# Nanobody replacements against a Patescibacteria HIT domain protein

The target was a HIT (histidine triad) domain-containing protein from the Patescibacteria group, and the binder was a 120-residue nanobody.

Target sequence, possibly a single domain of the protein: MDCLFCKIVNKEIPCHKVFEDDKVLAFLDIAPVNPGHVLVIPKNHYQNLEEIPEQELCSLIIIVKKIGKLIKENLGYEGYNVSENNDPVAGQVIPHIHFHIIPRKNGDGFELWKQGKYLPGEAEEVLKKINNMVL

Starting nanobody: QLQLVESGGGLVQPGGSLRLSCEASGFDDDFHIDGWYRQAPGKQRELVAYIIKQDFTSYADSVKGRFTISRDNAKNTVYLQMNSLRPEDTAIYYCAKHRGYLAPLGAAYWGKGTPVTVSS

In silico complex, binder last:
């Protein structure tokens, strides 16, 4: 697939750059949740968490940590979400792994996921399915 | 109320063409990304094509050169022109609209789908 983020990395498509090094590019989302909503991506193309090598993932998350703190402090926010969505069903728009840093403040009007409850015995059954997996 | 309505699907022979439409209502001008997705029976939903407000287009490798995404802002409609159709293109086709690189998860940002069947 022609990748929008690869073209941004190659400077074929402009962005509002926040940070760049040899392996990582960070830039503003074009439709922010709050001002300062940043994406952090590897320069190499990997589709999601399942594809990115661990060494590059570690480099990526360290940059996410640093940028999150700076955005919160410099833009006067009270906190931030860090999220990475895998596959379209979970909200991944561009199939090139990207971490969202979404700055937040009290009363900003945004809600997270609706939460539910387990039925009696359901949590144990879910856990059995998880425990049958090999890590 | 936000709504996306797909149309234009149907039964077509291999090598044939179809033009899908996705008509949007209730959306403001700050939705920058339009996508077409498809889901074959027993498969996960996959991205087929997207178009960014500045007319950058992108296509899955399986459809490059055969499919064209386009936009008519006056009609609030996004099209998928599908040429040289193959049996493996058989799926339910969905459109979606996104403000930016984070997709909203609500059903209102997705159409209900239009089925496409390519068979002899």
């Amino acid at each position: 697939m022609d990748c929008l983020f690869c073209k941004i990395v190659n400077k074929e498509i402009p962005c509002h750059k926040v940070f760049e090094d040899d392996k990582v590019l960070a830039f503003l989302d074009i439709a922010p949740v709050n001002p300062g909503h940043v994406l952090v991506i590897p320069k190499n193309h990997y589709q999601n968490l399942e594809e990115i090598p661990e060494q590059e993932l570690c480099s990526l998350i360290i940059i996410v940590k640093k940028i999150g703190k700076l955005i919160k402090e410099n833009l006067g926010y009270e906190g931030y979400n860090v999220s990475e969505n895998n596959d379209p069903v979970a909200g991944q728009v561009i199939p090139h792994i990207h971490f969202h840093i979404i700055p937040r403040k009290n009363g900003d009007g945004f809600e997270l996921w609706k939460q539910g409850k387990y039925l009696p015995g359901e949590a144990e059954e879910v856990l059995k399915k998880i425990n049958n997996m090999v890590l | 109320q936000l709504q996306l309505v797909e149309s234009g699907g149907g039964l077509v022979q291999p090598g044939g063409s179809l033009r899908l439409s996705c008509e949007a209502s209730g959306f403001d001008d700050d939705f920058h990304i339009d996508g077409w997705y498809r889901q074959a029976p027993g498969k996960q939903r996959e991205l087929v094509a997207y178009i960014i407000k500045q007319d950058f287009t992108s296509y899955a490798d399986s459809v490059k050169g055969r499919f064209t995404i386009s936009r008519d802002n006056a009609k609030n409609t996004v099209y998928l022109q599908m040429n040289s159709l193959r049996p493996e293109d058989t799926a339910i086709y969905y459109c979606a609209k996104h403000r930016g690189y984070l997709a909203p998860l609500g059903a209102a940002y997705w159409g209900k789908g239009t089925p496409v069947t390519v068979s002899s």

The site on the target consisted largely of loops, including Asp29 to Val33 and Gly91 to His98, alongside helical residues such as Leu4 and Phe5 and strand residues such as Leu39 and His100. Numbering runs sequentially along each chain and follows no antibody scheme.

All structures and binding effects described here were computed, not measured. Each mutant was made from, and compared with, the parent sequence, meaning the best design up to that point. Replacements were always in the nanobody.

## Ala32, Ser101, Thr102 and Gln105

The first mutant had alanine in place of His32 in CDR1 and, in CDR3, serine in place of Tyr101, threonine in place of Leu102 and glutamine in place of Leu105. His32 had touched target Ile30, Leu102 target His37 and His100, and Leu105 target Trp113. Tyr101 had nestled among target Leu4, Phe5, Phe27, Asp29, Ile30, Leu39 and Ile94, its backbone hydrogen-bonded to target Asp29 and His98.

Computed binding went down, and the mutant could not be placed reliably on the target. Loss of the well-packed tyrosine ring was one plausible cause among the four changes.

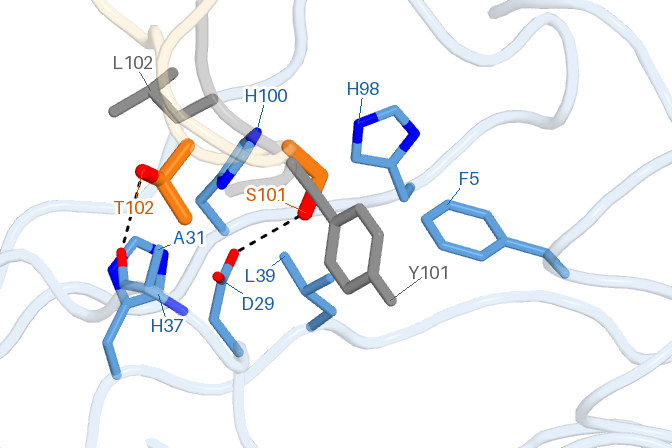
Serine in place of Tyr101 and threonine in place of Leu102 near target Phe5, His37 and His100, with old side chains gray, new ones orange and target residues blue. In every panel, a dashed line is a polar contact in that particular model; the text follows the consensus of the predictions, so the two can differ.

## Trp32, His58 and His102

This mutant carried tryptophan in place of His32 and histidine in place of both Ser58 and Leu102. Ser58, in CDR2, had hydrogen-bonded to the backbone of target Asp2, while His32 had met target Ile30 and Leu102 target His37 and His100.

It was a poorer predicted binder, with no dependable binding geometry. Every new side chain was bulkier, so crowding may have contributed.

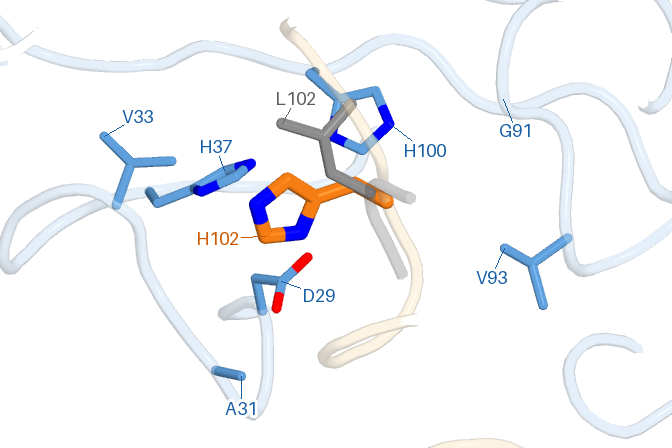
Histidine in place of Leu102, with target Val33, His37 and His100.

## Leu32, Gln98, Phe101 and Gly102

The replacements were leucine in place of His32, glutamine in place of His98, phenylalanine in place of Tyr101 and glycine in place of Leu102. The nanobody's His98, in CDR3, had rested on target Val93. The others had covered target Ile30, the hydrophobic patch around Phe5, and His37 and His100.

Predicted affinity decreased, and the modelled complex was too uncertain to interpret. Keeping an aromatic ring at nanobody position 101 was not enough in this combination.

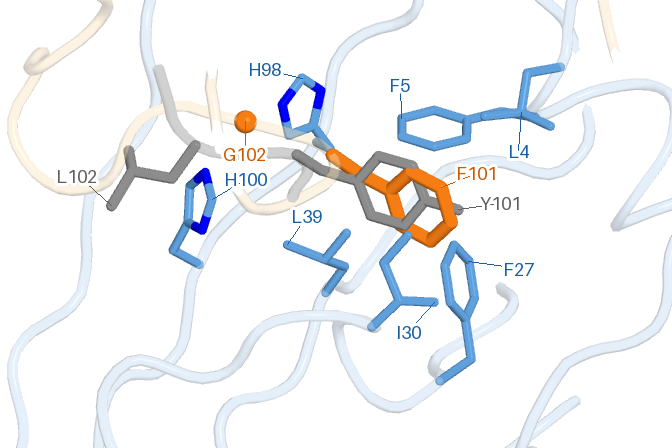
Phenylalanine in place of Tyr101 and glycine in place of Leu102, with target Phe5, Phe27 and His100.

## Trp56, His100, Trp101 and Thr103

Tryptophan stood in place of both Phe56 and Tyr101, histidine in place of Gly100 and threonine in place of Ala103. Phe56, in CDR2, had lain against target Leu4, Lys7 and Ile13, and Tyr101 in the hydrophobic patch. Gly100 had grazed target Asp29 to Ala31 and Val93, and Ala103 had shared a backbone hydrogen bond with target Gly91.

The mutant was inferior by the score. No trustworthy arrangement emerged, perhaps because the enlarged CDR3 residues no longer fitted between the target's loops.

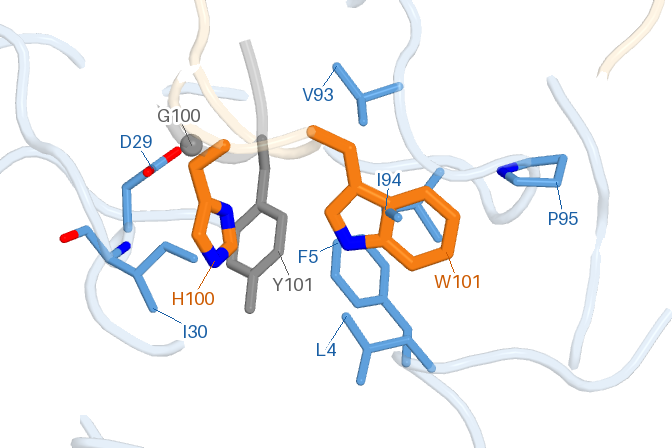
Tryptophan in place of Tyr101 and histidine in place of Gly100, overlaid on the parent's pose beside target Phe5, Asp29 and Val93.

## Tyr32, Thr34 and Leu104

Here tyrosine was put in place of His32, threonine in place of Asp34 in CDR1 and leucine in place of Pro104 in CDR3. Only His32 had made a steady contact, with target Ile30.

Computed binding was essentially unchanged, and the parent sequence was kept. Tyr32 still leaned on target Ile30, Thr34 and Leu104 found no lasting partner, and Tyr101 lost its backbone hydrogen bond to target Asp29. Tyrosine seemed an adequate stand-in for histidine in this setting.

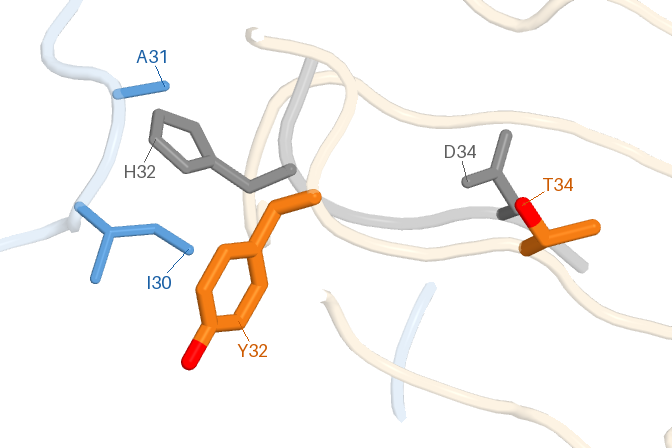
Tyrosine in place of His32 and threonine in place of Asp34, with target Ile30 and Ala31.

## Isoleucine in place of His32

Isoleucine in place of His32, the CDR1 neighbor of target Ile30, was this mutant's only replacement.

The result was a poorer predicted binder whose position on the target was unresolved. Pairing one aliphatic side chain with another apparently did not make up for losing histidine's flat shape or polarity.

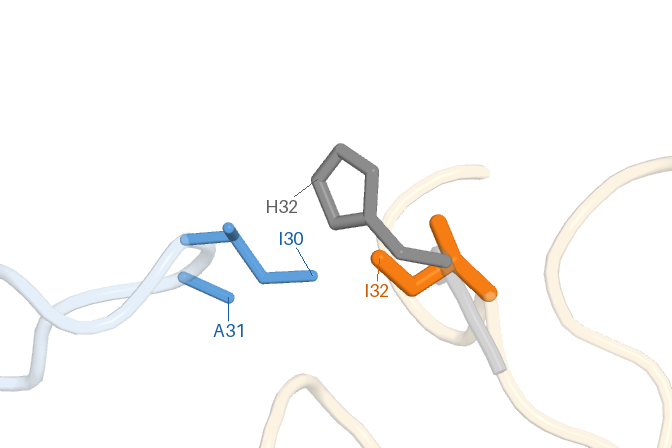
Isoleucine in place of His32, beside target Ile30 and Ala31.

## Phenylalanine in place of His32

Phenylalanine in place of His32 exchanged the ring that had touched target Ile30 for a nonpolar one.

Predicted affinity decreased, and no reliable contacts could be read. Since isoleucine had also been unfavorable while tyrosine was tolerated, the position may prefer a ring bearing a polar group, although tyrosine was not tested alone.

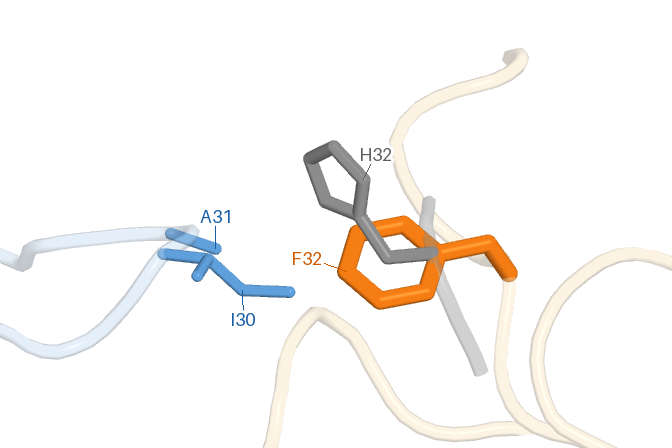
Phenylalanine in place of His32, beside target Ile30 and Ala31.

## Arginine in place of His98

This mutant had arginine in place of the nanobody's His98, which had rested against target Val93.

Computed binding went down, leaving the complex ill defined. A long, charged side chain probably suited the valine less well than a compact ring, consistent with the earlier mutant that included glutamine here.

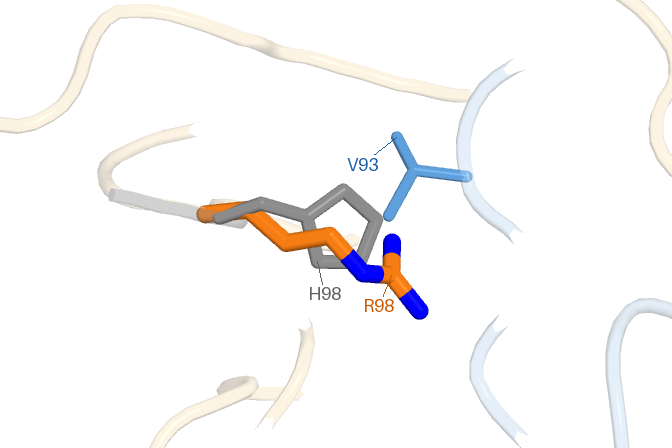
Arginine in place of nanobody His98, with target Val93.

## Arg56, Arg100 and Phe102

Arginine went in place of both Phe56 and Gly100, with phenylalanine in place of Leu102. Phe56 had covered target Leu4, Lys7 and Ile13, Gly100 had skimmed the target loop around Ile30, and Leu102 had met target His37 and His100.

By the score, this mutant was inferior. It had no convincing placement, so neither added charge nor added bulk could be singled out as the cause.

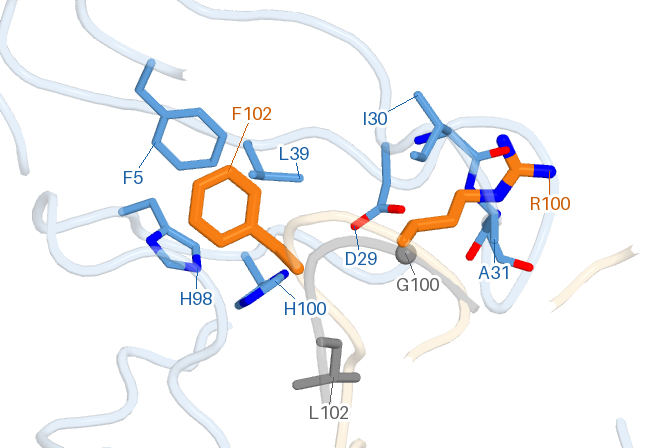
Phenylalanine in place of Leu102 and arginine in place of Gly100, overlaid on the parent's pose near target Asp29, Ile30 and His100.

## Threonine in place of Leu102

Threonine in place of Leu102 put a small, neutral, polar side chain where leucine had touched target His37 and His100.

Predicted affinity decreased, and the binding geometry was uncertain. Threonine may have given up leucine's packing without reaching a polar partner in return.

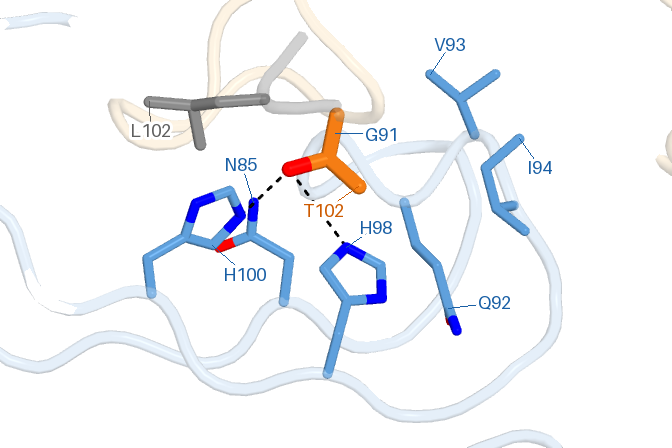
Threonine in place of Leu102, with target Asn85, His98 and His100.

## Gly55, Asp102 and Leu104

This mutant combined glycine in place of Asp55 in CDR2, aspartate in place of Leu102 and leucine in place of Pro104. Leu102 had lain against target His37 and His100, while the other two had lacked steady contacts.

It was a far better predicted binder and became the parent sequence. Asp102 hydrogen-bonded to target Asn85, His98 and His100, and Leu104 brushed target Val33, His37, Asn85 and His100. Tyr101 gained a backbone hydrogen bond with target Val93, losing the one to Asp29 and its contact with Phe27. Nanobody Ile33 reached target Ile94, and Phe56 reached target Asp2, which framework Lys64 released.

The likeliest explanation was that a carboxylate suited this polar cluster, accepting hydrogen bonds that leucine could not and threonine was less fitted to make. Leu104 had appeared before without benefit, but aspartate was never tested alone, so the gain belonged to the set.

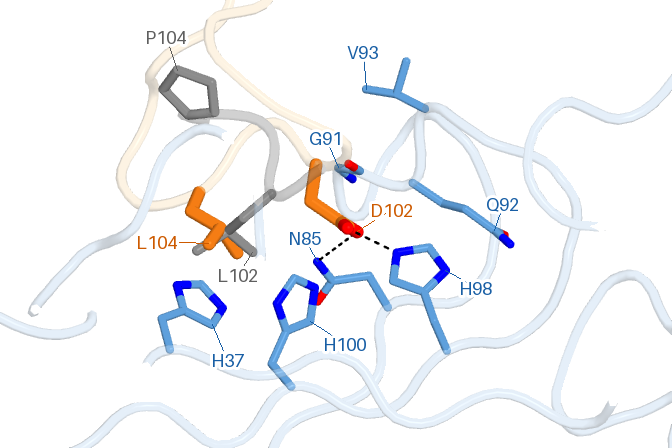
Aspartate in place of Leu102 and leucine in place of Pro104, with target His37, Asn85, His98 and His100.

## Glutamine in place of Ala103

Glutamine in place of Ala103 lengthened a residue that had touched target Gly91 and hydrogen-bonded to it, backbone to backbone.

Predicted affinity stayed about level, and alanine was retained. Glutamine made the same contacts, suggesting that the main chain did most of the work here.

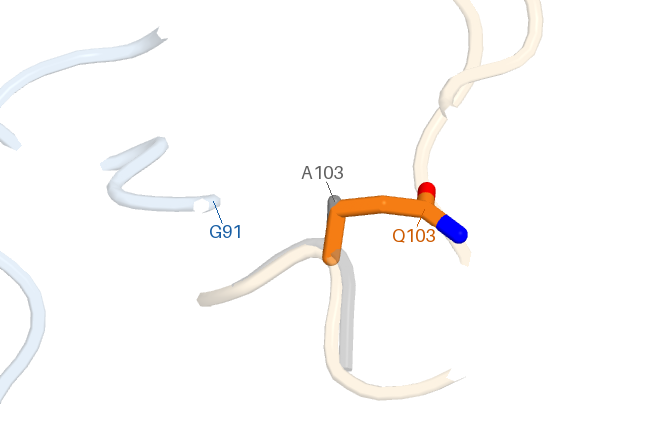
Glutamine in place of Ala103, beside target Gly91.

## Phenylalanine in place of Leu105

This mutant had phenylalanine in place of Leu105, which in the current parent sequence only grazed target Glu111.

Computed binding went up, and the replacement was carried forward. Phe105 settled against target Val33, Phe110 and Glu111, while Asp102 added a contact with target Gly91. The broader ring probably reached hydrophobic surface that leucine had left uncovered.

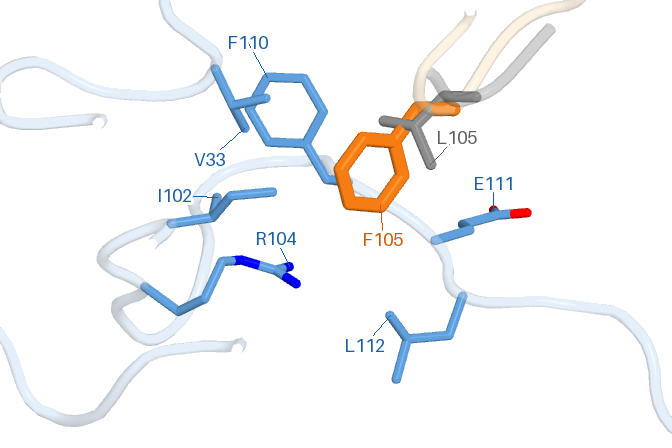
Phenylalanine in place of Leu105, with target Val33, Phe110 and Glu111.

## Thr28, Trp52, Phe54 and Glu107

The replacements spanned all three CDRs: threonine in place of Asp28, tryptophan in place of Ile52, phenylalanine in place of Gln54 and glutamate in place of Ala107. Only Ile52 had touched the target steadily, at Leu4.

The mutant was superior by the score, and all four replacements entered the parent sequence. Trp52 spanned target Leu4 and Ile13, while the other new residues made no steady contact. Nanobody Arg99 gained target Ala31, and Ile33 lost target Ile94. Wider hydrophobic coverage by the indole was a reasonable explanation, though no mutant isolated it.

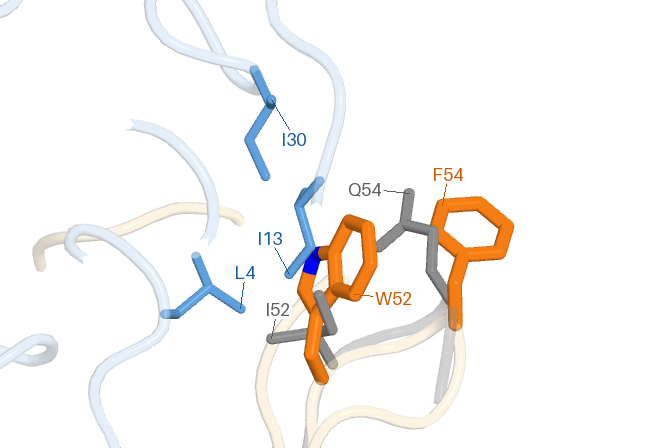
Tryptophan in place of Ile52 and phenylalanine in place of Gln54, with target Leu4, Ile13 and Ile30.

## Valine in place of Tyr50

Valine in place of Tyr50 changed a CDR2 residue that had packed against target Leu4 and Ile94 and hydrogen-bonded to the Leu4 backbone.

Predicted affinity decreased sharply. Val50 still touched target Leu4 but lost the hydrogen bond and Ile94. Phe56 parted from target Asp2 and Cys3, and Arg99 from target Ala31. New contacts, from Trp52 to target Ile30 and from nanobody Tyr59 and Lys64 to target Asp2, did not compensate. Tyrosine's reach and hydroxyl probably helped seat CDR2.

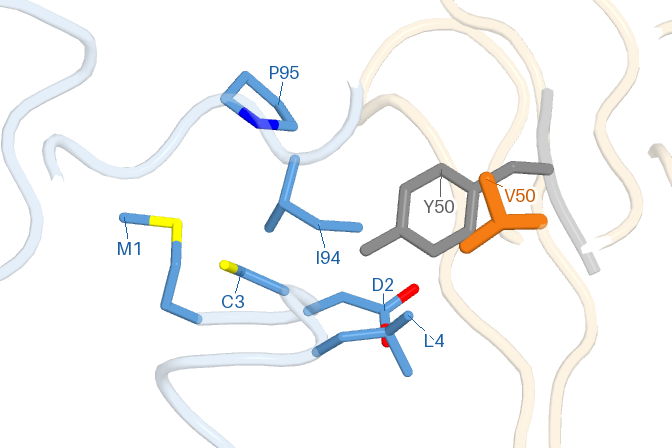
Valine in place of Tyr50, with target Asp2, Leu4 and Ile94.

## Ile52, Arg56 and Leu98

This mutant had isoleucine in place of Trp52, arginine in place of Phe56 and leucine in place of His98. Trp52 and Phe56 had shared target Leu4 and Ile13, with Phe56 also touching target Asp2, Cys3 and Lys7. Nanobody His98 had met target Val93.

It was a far poorer predicted binder, without a credible bound structure. Stripping both rings from one hydrophobic surface may have been costly, but their share could not be separated from that of Leu98.

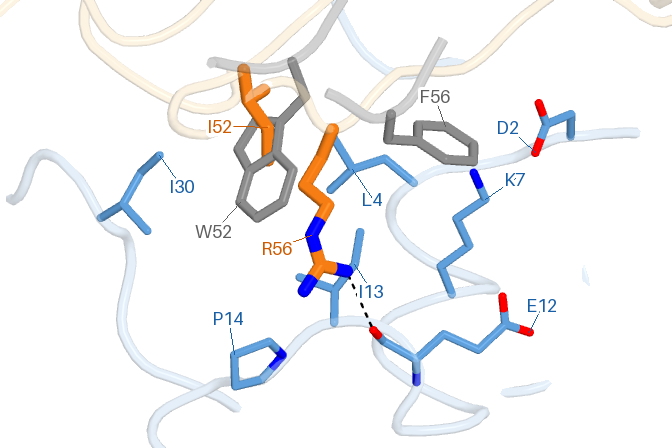
Arginine in place of Phe56 and isoleucine in place of Trp52, with target Leu4, Lys7 and Ile13.

## Val52, Phe58 and Lys101

Valine stood in place of Trp52, phenylalanine in place of Ser58 and lysine in place of Tyr101. Trp52 had covered target Leu4 and Ile13, and Ser58 had hydrogen-bonded to target Asp2. Tyr101 had sat among target Leu4, Phe5, Ile30, Leu39 and Ile94, its backbone bonded to Val93.

Computed binding went down steeply, and the new contacts could not be established. A charge in the hydrophobic patch was a likely liability, possibly compounded by the CDR2 changes.

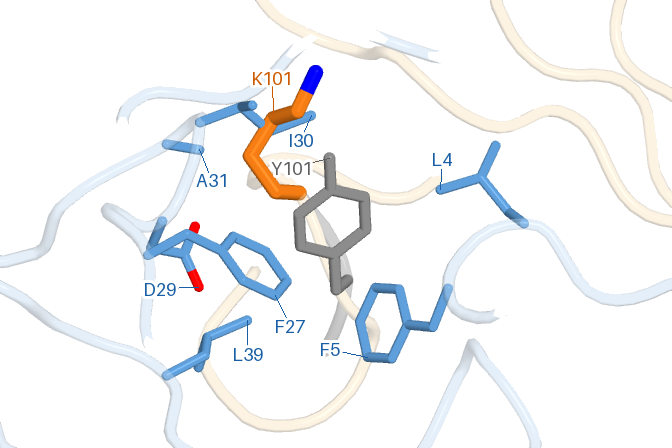
Lysine in place of Tyr101, overlaid on the parent's pose among target Leu4, Phe5, Ile30 and Leu39.

## The resulting design and what the predictions favored

The best design carried Thr28, Trp52, Phe54, Gly55, Asp102, Leu104, Phe105 and Glu107. It was a far better predicted binder than the starting nanobody, and its interface was modelled with confidence.

Final nanobody: QLQLVESGGGLVQPGGSLRLSCEASGFTDDFHIDGWYRQAPGKQRELVAYIWKFGFTSYADSVKGRFTISRDNAKNTVYLQMNSLRPEDTAIYYCAKHRGYDALFGEAYWGKGTPVTVSS

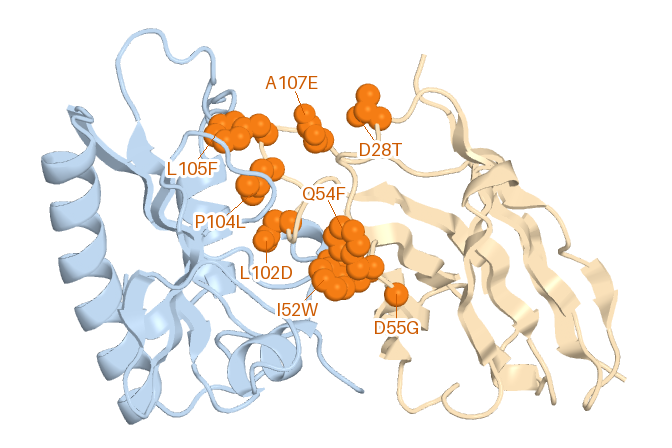
The whole final complex, with the target pale blue, the nanobody pale orange and side chains that differ from the start as orange spheres.

The predictions favored a CDR3 that matched each part of the site in turn: Tyr101 in the hydrophobic patch around target Phe5, a carboxylate at 102 facing target Asn85, His98 and His100, and an aromatic ring at 105 against target Val33 and Phe110. Nanobody position 103 bonded to target Gly91 through its backbone and accepted alanine or glutamine.

In CDR2, they favored the aromatic residues Tyr50, Trp52 and Phe56 around target Leu4, with Tyr50 and Ser58 hydrogen-bonding to the target backbone. Single replacements gave direct support to Tyr50, Phe105 and the nanobody's His32 and His98, whereas the case for the others rested on contacts and combined changes.

The clearest things to avoid were shrinking Tyr50 to valine, putting a wholly nonpolar residue at nanobody position 32, and using arginine at 98 or threonine at 102. Every mutant that altered Tyr101, Gly100, Phe56 or Ser58 was also a poorer predicted binder, always alongside other replacements, so the predictions favored leaving those residues in place.